# Designing a minibinder for a Photobacterium outer membrane protein

The target is an outer membrane beta-barrel protein from Photobacterium.

Target sequence: MKSIVILSAACFMASAPAFAETSSPAETVSSNKTYFYGGIGTIGLTMKDKPDAITEDITPNLSLGLGHEFSEYIALETFISFSSTEYSNEWNPFDNTKIDLSLSQIGVSVVPSTGELGNSGIKLYARLNASIVSADAEVSGSSLNGYTLNSSDTGAMLDGGVGIQWNINDNFMIRGEYLTNLADSSLDDFSDYFDYQGAQIAVGYRF

Starting binder: NIKELFLLILKIFQSGMQKIVDAIEKEAEDKSDDDKDDIKKFLFKLAFAYFKITGYFKEYFDLLEELEEEEQ

Computed backbone of the complex, before any changes:
Amino acid sequence: MKSIVILSAACFMASAPAFAETSSPAETVSSNKTYFYGGIGTIGLTMKDKPDAITEDITPNLSLGLGHEFSEYIALETFISFSSTEYSNEWNPFDNTKIDLSLSQIGVSVVPSTGELGNSGIKLYARLNASIVSADAEVSGSSLNGYTLNSSDTGAMLDGGVGIQWNINDNFMIRGEYLTNLADSSLDDFSDYFDYQGAQIAVGYRF
Amino acid sequence: NIKELFLLILKIFQSGMQKIVDAIEKEAEDKSDDDKDDIKKFLFKLAFAYFKITGYFKEYFDLLEELEEEEQ
Repeated sequence: MKSIVILSAACFMASAPAFAETSSPAETVSSNKTYFYGGIGTIGLTMKDKPDAITEDITPNLSLGLGHEFSEYIALETFISFSSTEYSNEWNPFDNTKIDLSLSQIGVSVVPSTGELGNSGIKLYARLNASIVSADAEVSGSSLNGYTLNSSDTGAMLDGGVGIQWNINDNFMIRGEYLTNLADSSLDDFSDYFDYQGAQIAVGYRF
Repeated sequence: NIKELFLLILKIFQSGMQKIVDAIEKEAEDKSDDDKDDIKKFLFKLAFAYFKITGYFKEYFDLLEELEEEEQ
């Protein structure tokens, strides 16, 4: 609910300058300041201090977001993201135990940038995300004598990173970014064992 | 040989883990929902520790096996 209110307020505030401009040819009021995007990558919960013998299998994460550029140099976004990772000891002939992790998140972002570098259509940006997250873990396999262990937690996360955006034209953009947690999350049991990090490519449309 | 010792130790670890999980799950059957949740969190931490320890143990015994092969 807070994310919807923040997005609504951001969209409303971003629209105000356009409405305040004096009347000119109608096409000059239309600006491509609002956008949405979808992304895929390797972002997710990752095991701290993982032994090399443990196999990590990352399901590509999915993210969706809406944003608004308040200026050439700063945007605000709201987003959802889903990620999962599986850990196993595949080498162990006696034990097929595995750990399945998933993370769902909804949040807001501040996206400062350099603006376009020359007339290249390329800009460098940073991202600061604050989100509400739900983490789920399942442990299963022969070492658990037929039981399946489940754990879940809900909390807050602060992550951020850097990226590059290519504005292909006035409507389409491509981003590449790397994100990492900036503090331990409030996911008590999960923050002791996992970091949140990875890379993502996204495609966006300005309307 | 080192391979046989490694496999024996892994079997002991797995069997011990199975017995611990079974005992704790049976003890939890009559507990309140709050107590069951605490027990599940403890079992998750135990399973996670077991998982990592067996991974490091594998790495250690790979080194020992390598040293045995060099004695030829």

All structures and binding changes here are computational predictions, not measurements.

## Round 1: L7I/E25D/F51L

Binder L7 rests on target F94, E25 on target Y147, and F51 among target I54, Y87, I99 and their neighbors. Would dropping L7I/E25D/F51L mean missing a better binder?

No, predicted binding declines, and no reliable pose emerges. Trimming the well-surrounded F51 may contribute, but any of the three could be responsible.

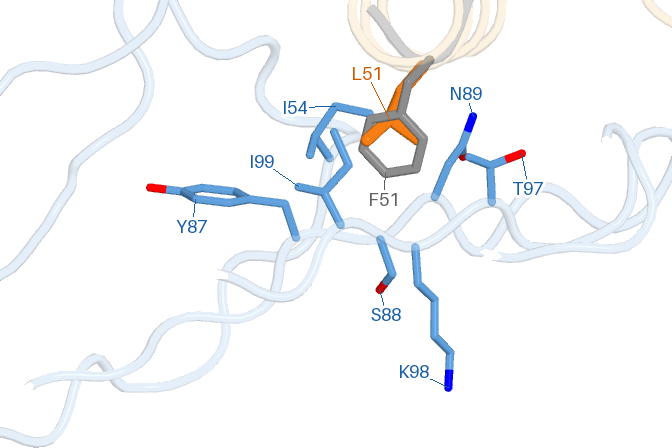
F51L is shown near target I54, Y87 and I99, with the old side chain gray, the new one orange and target residues blue. These views use one predicted model apiece and draw its polar contacts as dashes; the description keeps to bonds found in a majority of the models.

## Round 2: Q14I/K40L/K45Y

Binder Q14 hydrogen-bonds to the backbone of target F94, K40 grazes target N150, and K45 forms a salt bridge with target D189. What should we expect from Q14I/K40L/K45Y?

Probably weaker binding, with no dependable placement. Tyrosine cannot replace lysine's charge, a plausible cost, though the mutations are not separated.

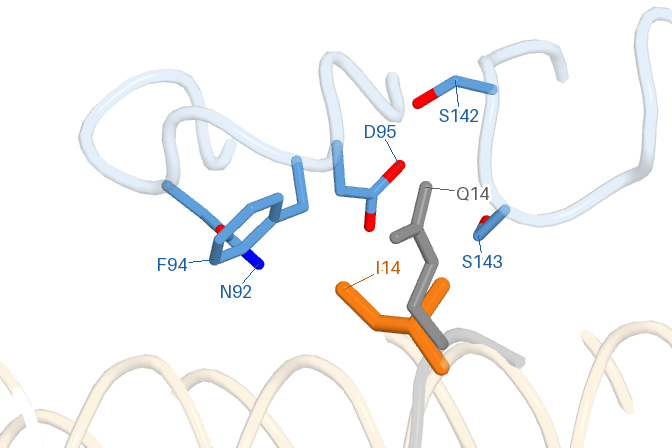
Q14I is shown with target F94, D95, S142 and S143.

## Round 3: E25F/F51I

Binder E25 lies against target Y147, and F51 against the target patch around Y87 and I99. Does E25F/F51I at least match the starting design?

Yes, it is predicted to surpass it, and becomes the best design so far. F25 still meets Y147, while I51 touches only target S88, N89 and I99. An aromatic ring may suit the tyrosine better than a carboxylate does, but the credit belongs to the pair.

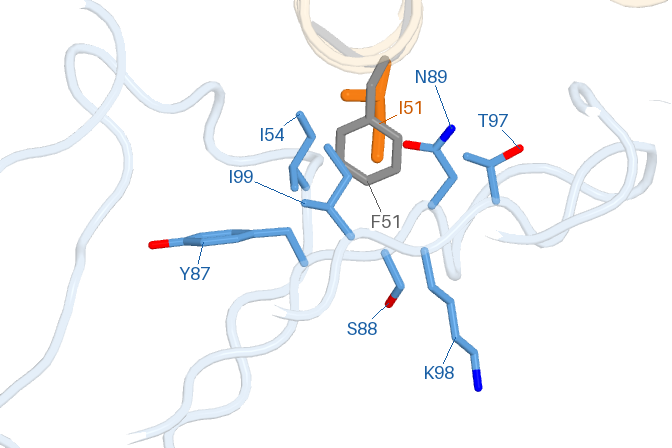
F51I is shown with target Y87, S88, N89 and I99.

## Round 4: K11L/D22N/K58I

Binder K11 touches target F94, D22 hydrogen-bonds to target Y147, and K58 lies on target A53 and W91. Does K11L/D22N/K58I enhance binding?

No, it reduces predicted binding. L11 and I58 keep their partners, and I58 adds target N92, but N22 only brushes Y147. Binder Q14 also loses its hydrogen bonds. The added hydrocarbon apparently cannot repay these polar losses.

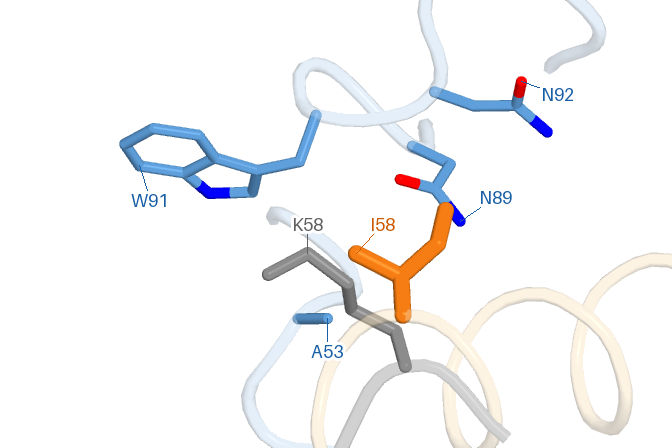
K58I is shown with target A53, W91 and N92.

## Round 5: K26F/Y50M/E59L

Binder K26 skims target Y147, Y50 hydrogen-bonds to target D95, and E59 to the backbone of target D52 and A53. Would skipping K26F/Y50M/E59L cost us an improvement?

No, modelled binding falls, and the pose becomes uncertain. Methionine lacks tyrosine's hydroxyl, so losing the D95 bond is one possible cause.

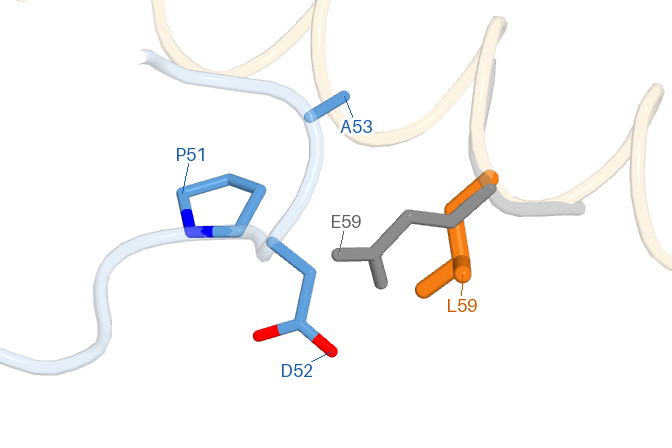
E59L is shown with target P51, D52 and A53.

## Round 6: F6M/Q14F/Q18V

Binder F6 is marginally in contact with target W91, while Q14 and Q18 hydrogen-bond to the target around F94 and S142. What is the likely result of F6M/Q14F/Q18V?

Probably unchanged binding, so the round 3 design stays. M6 has no stable partner, F14 spreads across target F94, D95, S142 and S143, and V18 touches target S143 and N145. Broader packing may offset the missing hydrogen bonds.

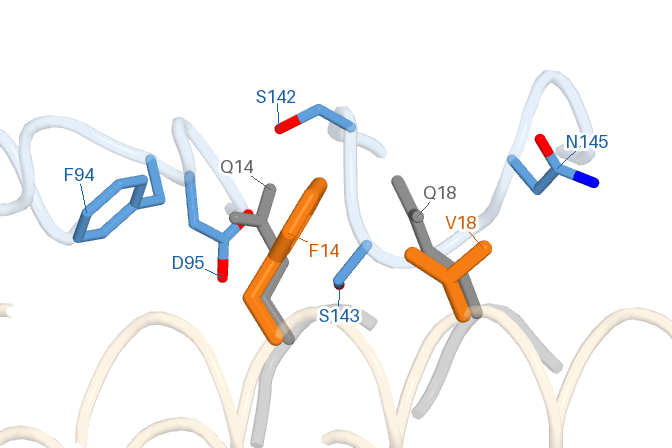
Q14F and Q18V are shown with target F94, D95, S142, S143 and N145.

## Round 7: K40Y

Binder K40 now leans on target L149. Is K40Y at least as good as the best design so far?

Yes, it matches it in the prediction, but is not adopted. Y40 meets the same leucine, suggesting that a ring offers little beyond lysine's hydrocarbon stem.

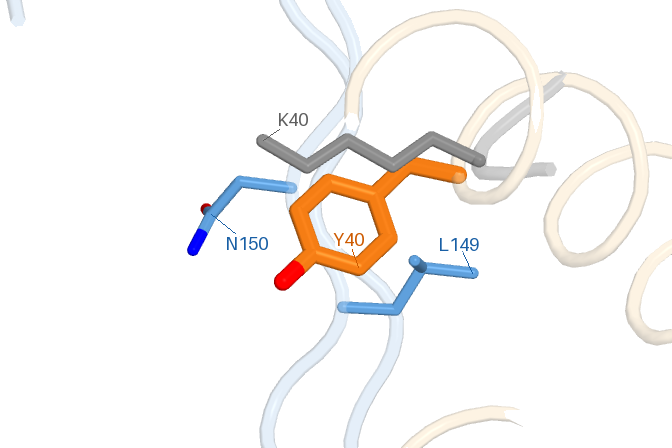
K40Y is shown with target L149 and N150.

## Round 8: E59L

Binder E59 bonds to the backbone of target D52 and A53, close to D52's negative charge. Does E59L alone strengthen binding?

No, predicted binding is essentially unaltered, and E59 stays. L59 rests on target P51 and A53, shedding both the hydrogen bonds and the repulsion, which may cancel out. Round 5's decline therefore probably involves K26F or Y50M.

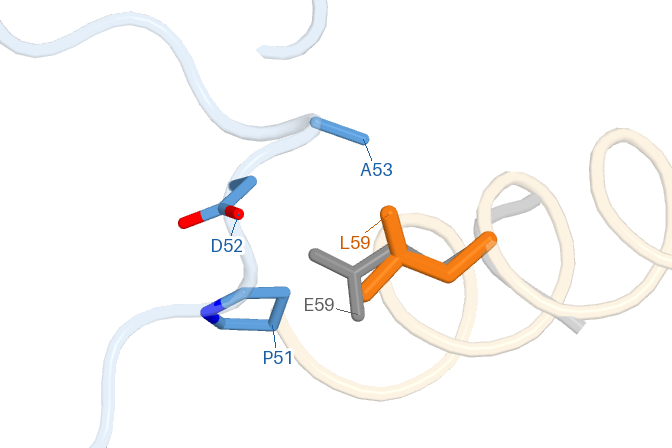
E59L is shown beside target P51, D52 and A53.

## Round 9: K40L/K52N

Binder K40 contacts target L149, while K52 touches target P51 and hydrogen-bonds to the backbone of target K48. If we discard K40L/K52N, do we lose a better binder?

No, computed binding drops, without a trustworthy pose. Asparagine may be too short to reach that backbone. However, K40L also appears in round 2's decline, so it remains a suspect.

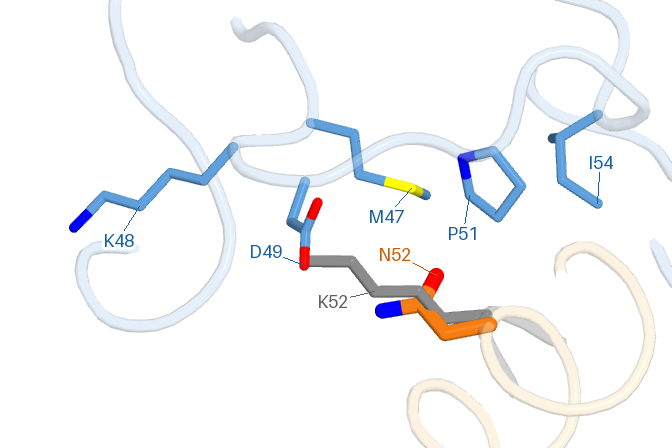
K52N is shown with target M47, K48, D49 and P51.

## Round 10: F48V/I51F

Binder F48 sits against target M47, Y193 and F194, and I51 against target S88, N89 and I99. How should F48V/I51F fare?

Probably about the same, so neither mutation is kept. V48 retains only Y193, while F51 regains its broad patch, including target I54 and Y87. The two changes may balance each other.

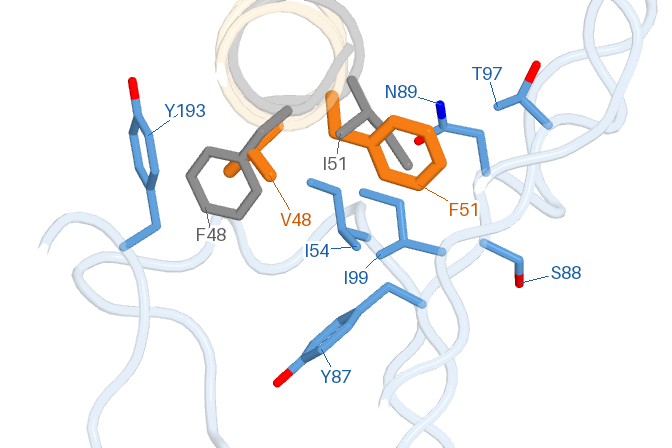
I51F and F48V are shown with target I54, Y87, I99 and Y193.

## Round 11: E59D

Binder E59 still bonds to the backbone of target D52 and A53, near D52's like charge. Does E59D reach the standard of the best design so far?

Yes, it is predicted to exceed it, and is carried forward. D59 has the same partners and the same charge conflict, so the contacts do not explain the gain. Perhaps the shorter side chain gives up less freedom on binding.

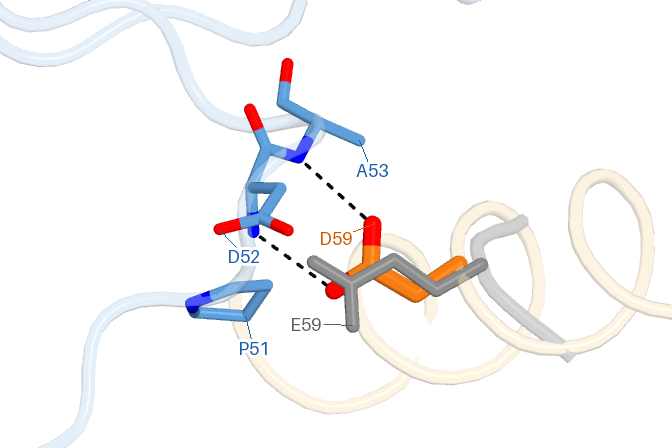
E59D is shown with target P51, D52 and A53.

## Round 12: F48V

Binder F48 now contacts target M47, I99, Y193 and F194. Does F48V by itself enhance binding?

Yes, predicted binding improves, and V48 is kept. It gives up M47 but holds the other three, while binder F44 gains target L101 and binder K45 settles against target D189. A smaller side chain may let the helix seat better. Round 10 may have hidden this benefit by also restoring F51, though it lacked D59 too.

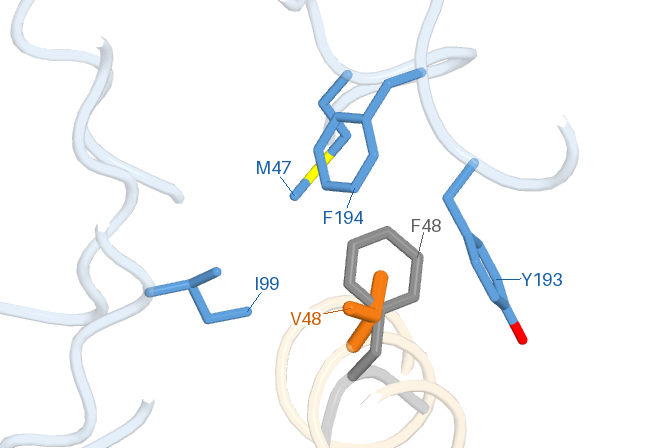
F48V is shown with target M47, I99, Y193 and F194.

## Round 13: K11E

Binder K11 lies against target F94. Would leaving out K11E mean overlooking a better binder?

No, it is expected to bind about equally, and K11 stays. E11 also touches F94, suggesting that the side chain's stem matters more than its charge. A new salt bridge from binder K45 to target D192 brings no evident gain.

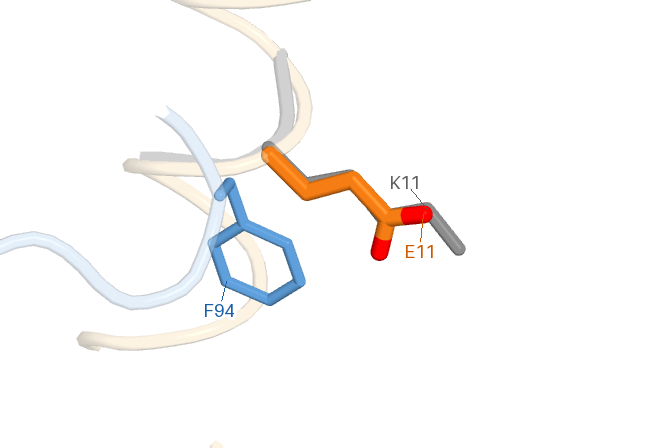
K11E is shown with target F94.

## Round 14: L7E/Q14L/F57L

Binder L7 and Q14 both touch target F94, Q14 now without hydrogen bonds, and F57 has no lasting target contact. What do we expect of L7E/Q14L/F57L?

Probably improved binding, and all three are carried forward. E7 still meets F94, L57 stays off the interface, and L14 extends to target D95, S142 and S143. That wider packing may help, but F14 reached the same residues in round 6 without a net gain, and Q14L is never tested alone.

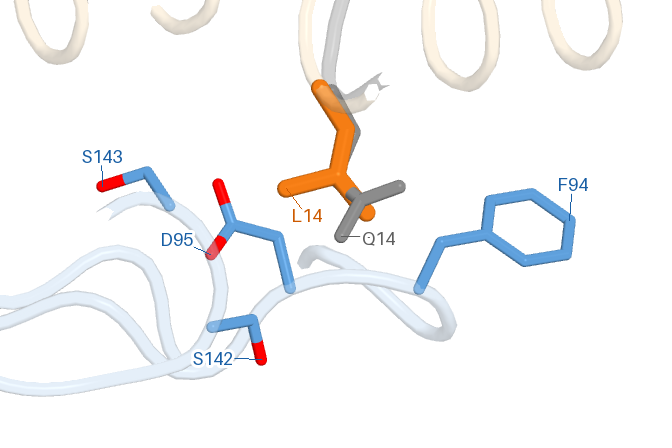
Q14L is shown with target F94, D95, S142 and S143.

## Round 15: D37K

Binder D37 makes no consistent contact with the target. Does D37K keep up with the best design so far?

Yes, the prediction is a tie, and D37 remains. K37 just brushes target S152, probably too peripheral a contact for the charge reversal to matter.

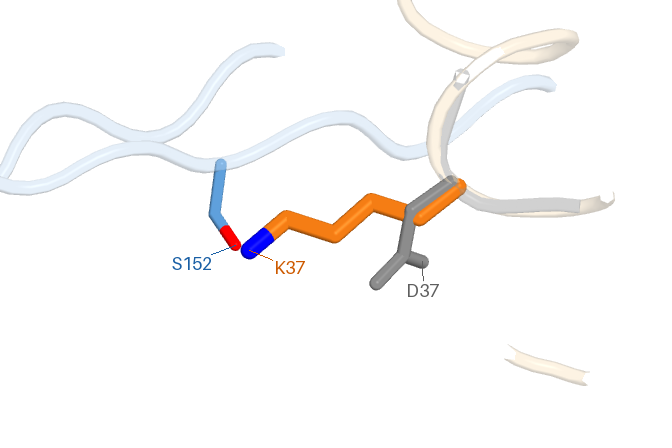
D37K is shown with target S152.

## Round 16: A47S/A49E/T54Q

Binder A47 touches target V139, A49 grazes target Y193, and T54 rests on target W91. Does A47S/A49E/T54Q enhance binding?

Yes, it enhances predicted binding, and all three are kept. S47 stays on V139, E49 hydrogen-bonds to Y193, and Q54 trades W91 for hydrogen bonds to target N89 and D95. The backbone of binder I51 also bonds to N89. Longer polar side chains plausibly reach partners the short ones missed, though their individual shares are unknown.

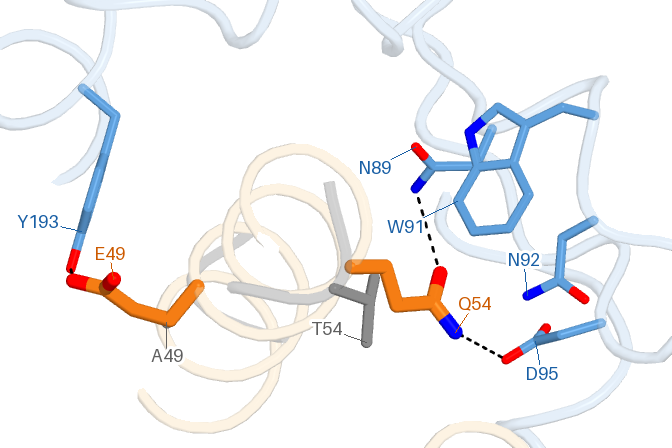
T54Q and A49E are shown with target N89, W91, D95 and Y193.

## What this target wants

The round 16 design is the best overall, with a confidently modelled interface and far better predicted binding than the start.

Final binder: NIKELFELILKIFLSGMQKIVDAIFKEAEDKSDDDKDDIKKFLFKLSVEYIKIQGYLKDYFDLLEELEEEEQ

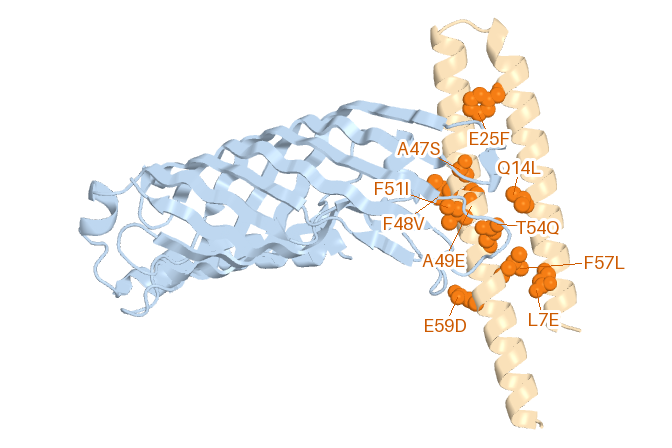
The whole final complex shows the target in pale blue and the binder in pale orange, with side chains that differ from the start as orange spheres.

On the binder's first helix, the predictions favor nonpolar packing: F6 and L10 against target W91, L14 against target S142 and S143, and F25 against target Y147 and L149. On the second, F44 meets target L101, A137 and F190, while compact, branched V48 and I51 flank target I99. Only for V48 is the benefit of a smaller side chain isolated.

Around this core, the predictions favor polar groups with partners in reach. Binder D22 pairs with target Y147, K45 with target D189, E49 with target Y193, Y50 with target D95, and Q54 with target N89 and D95. Binder K52 and D59 hold the backbone of a target loop, with aspartate preferred to glutamate at 59.

Avoid stripping the polar groups at binder positions 45 and 50, neutralizing D22, shortening K52 or placing leucine at 40, although each warning comes from combined mutations. Reversing the charge at 11 or 37, or adding a ring at 40, offers no predicted gain.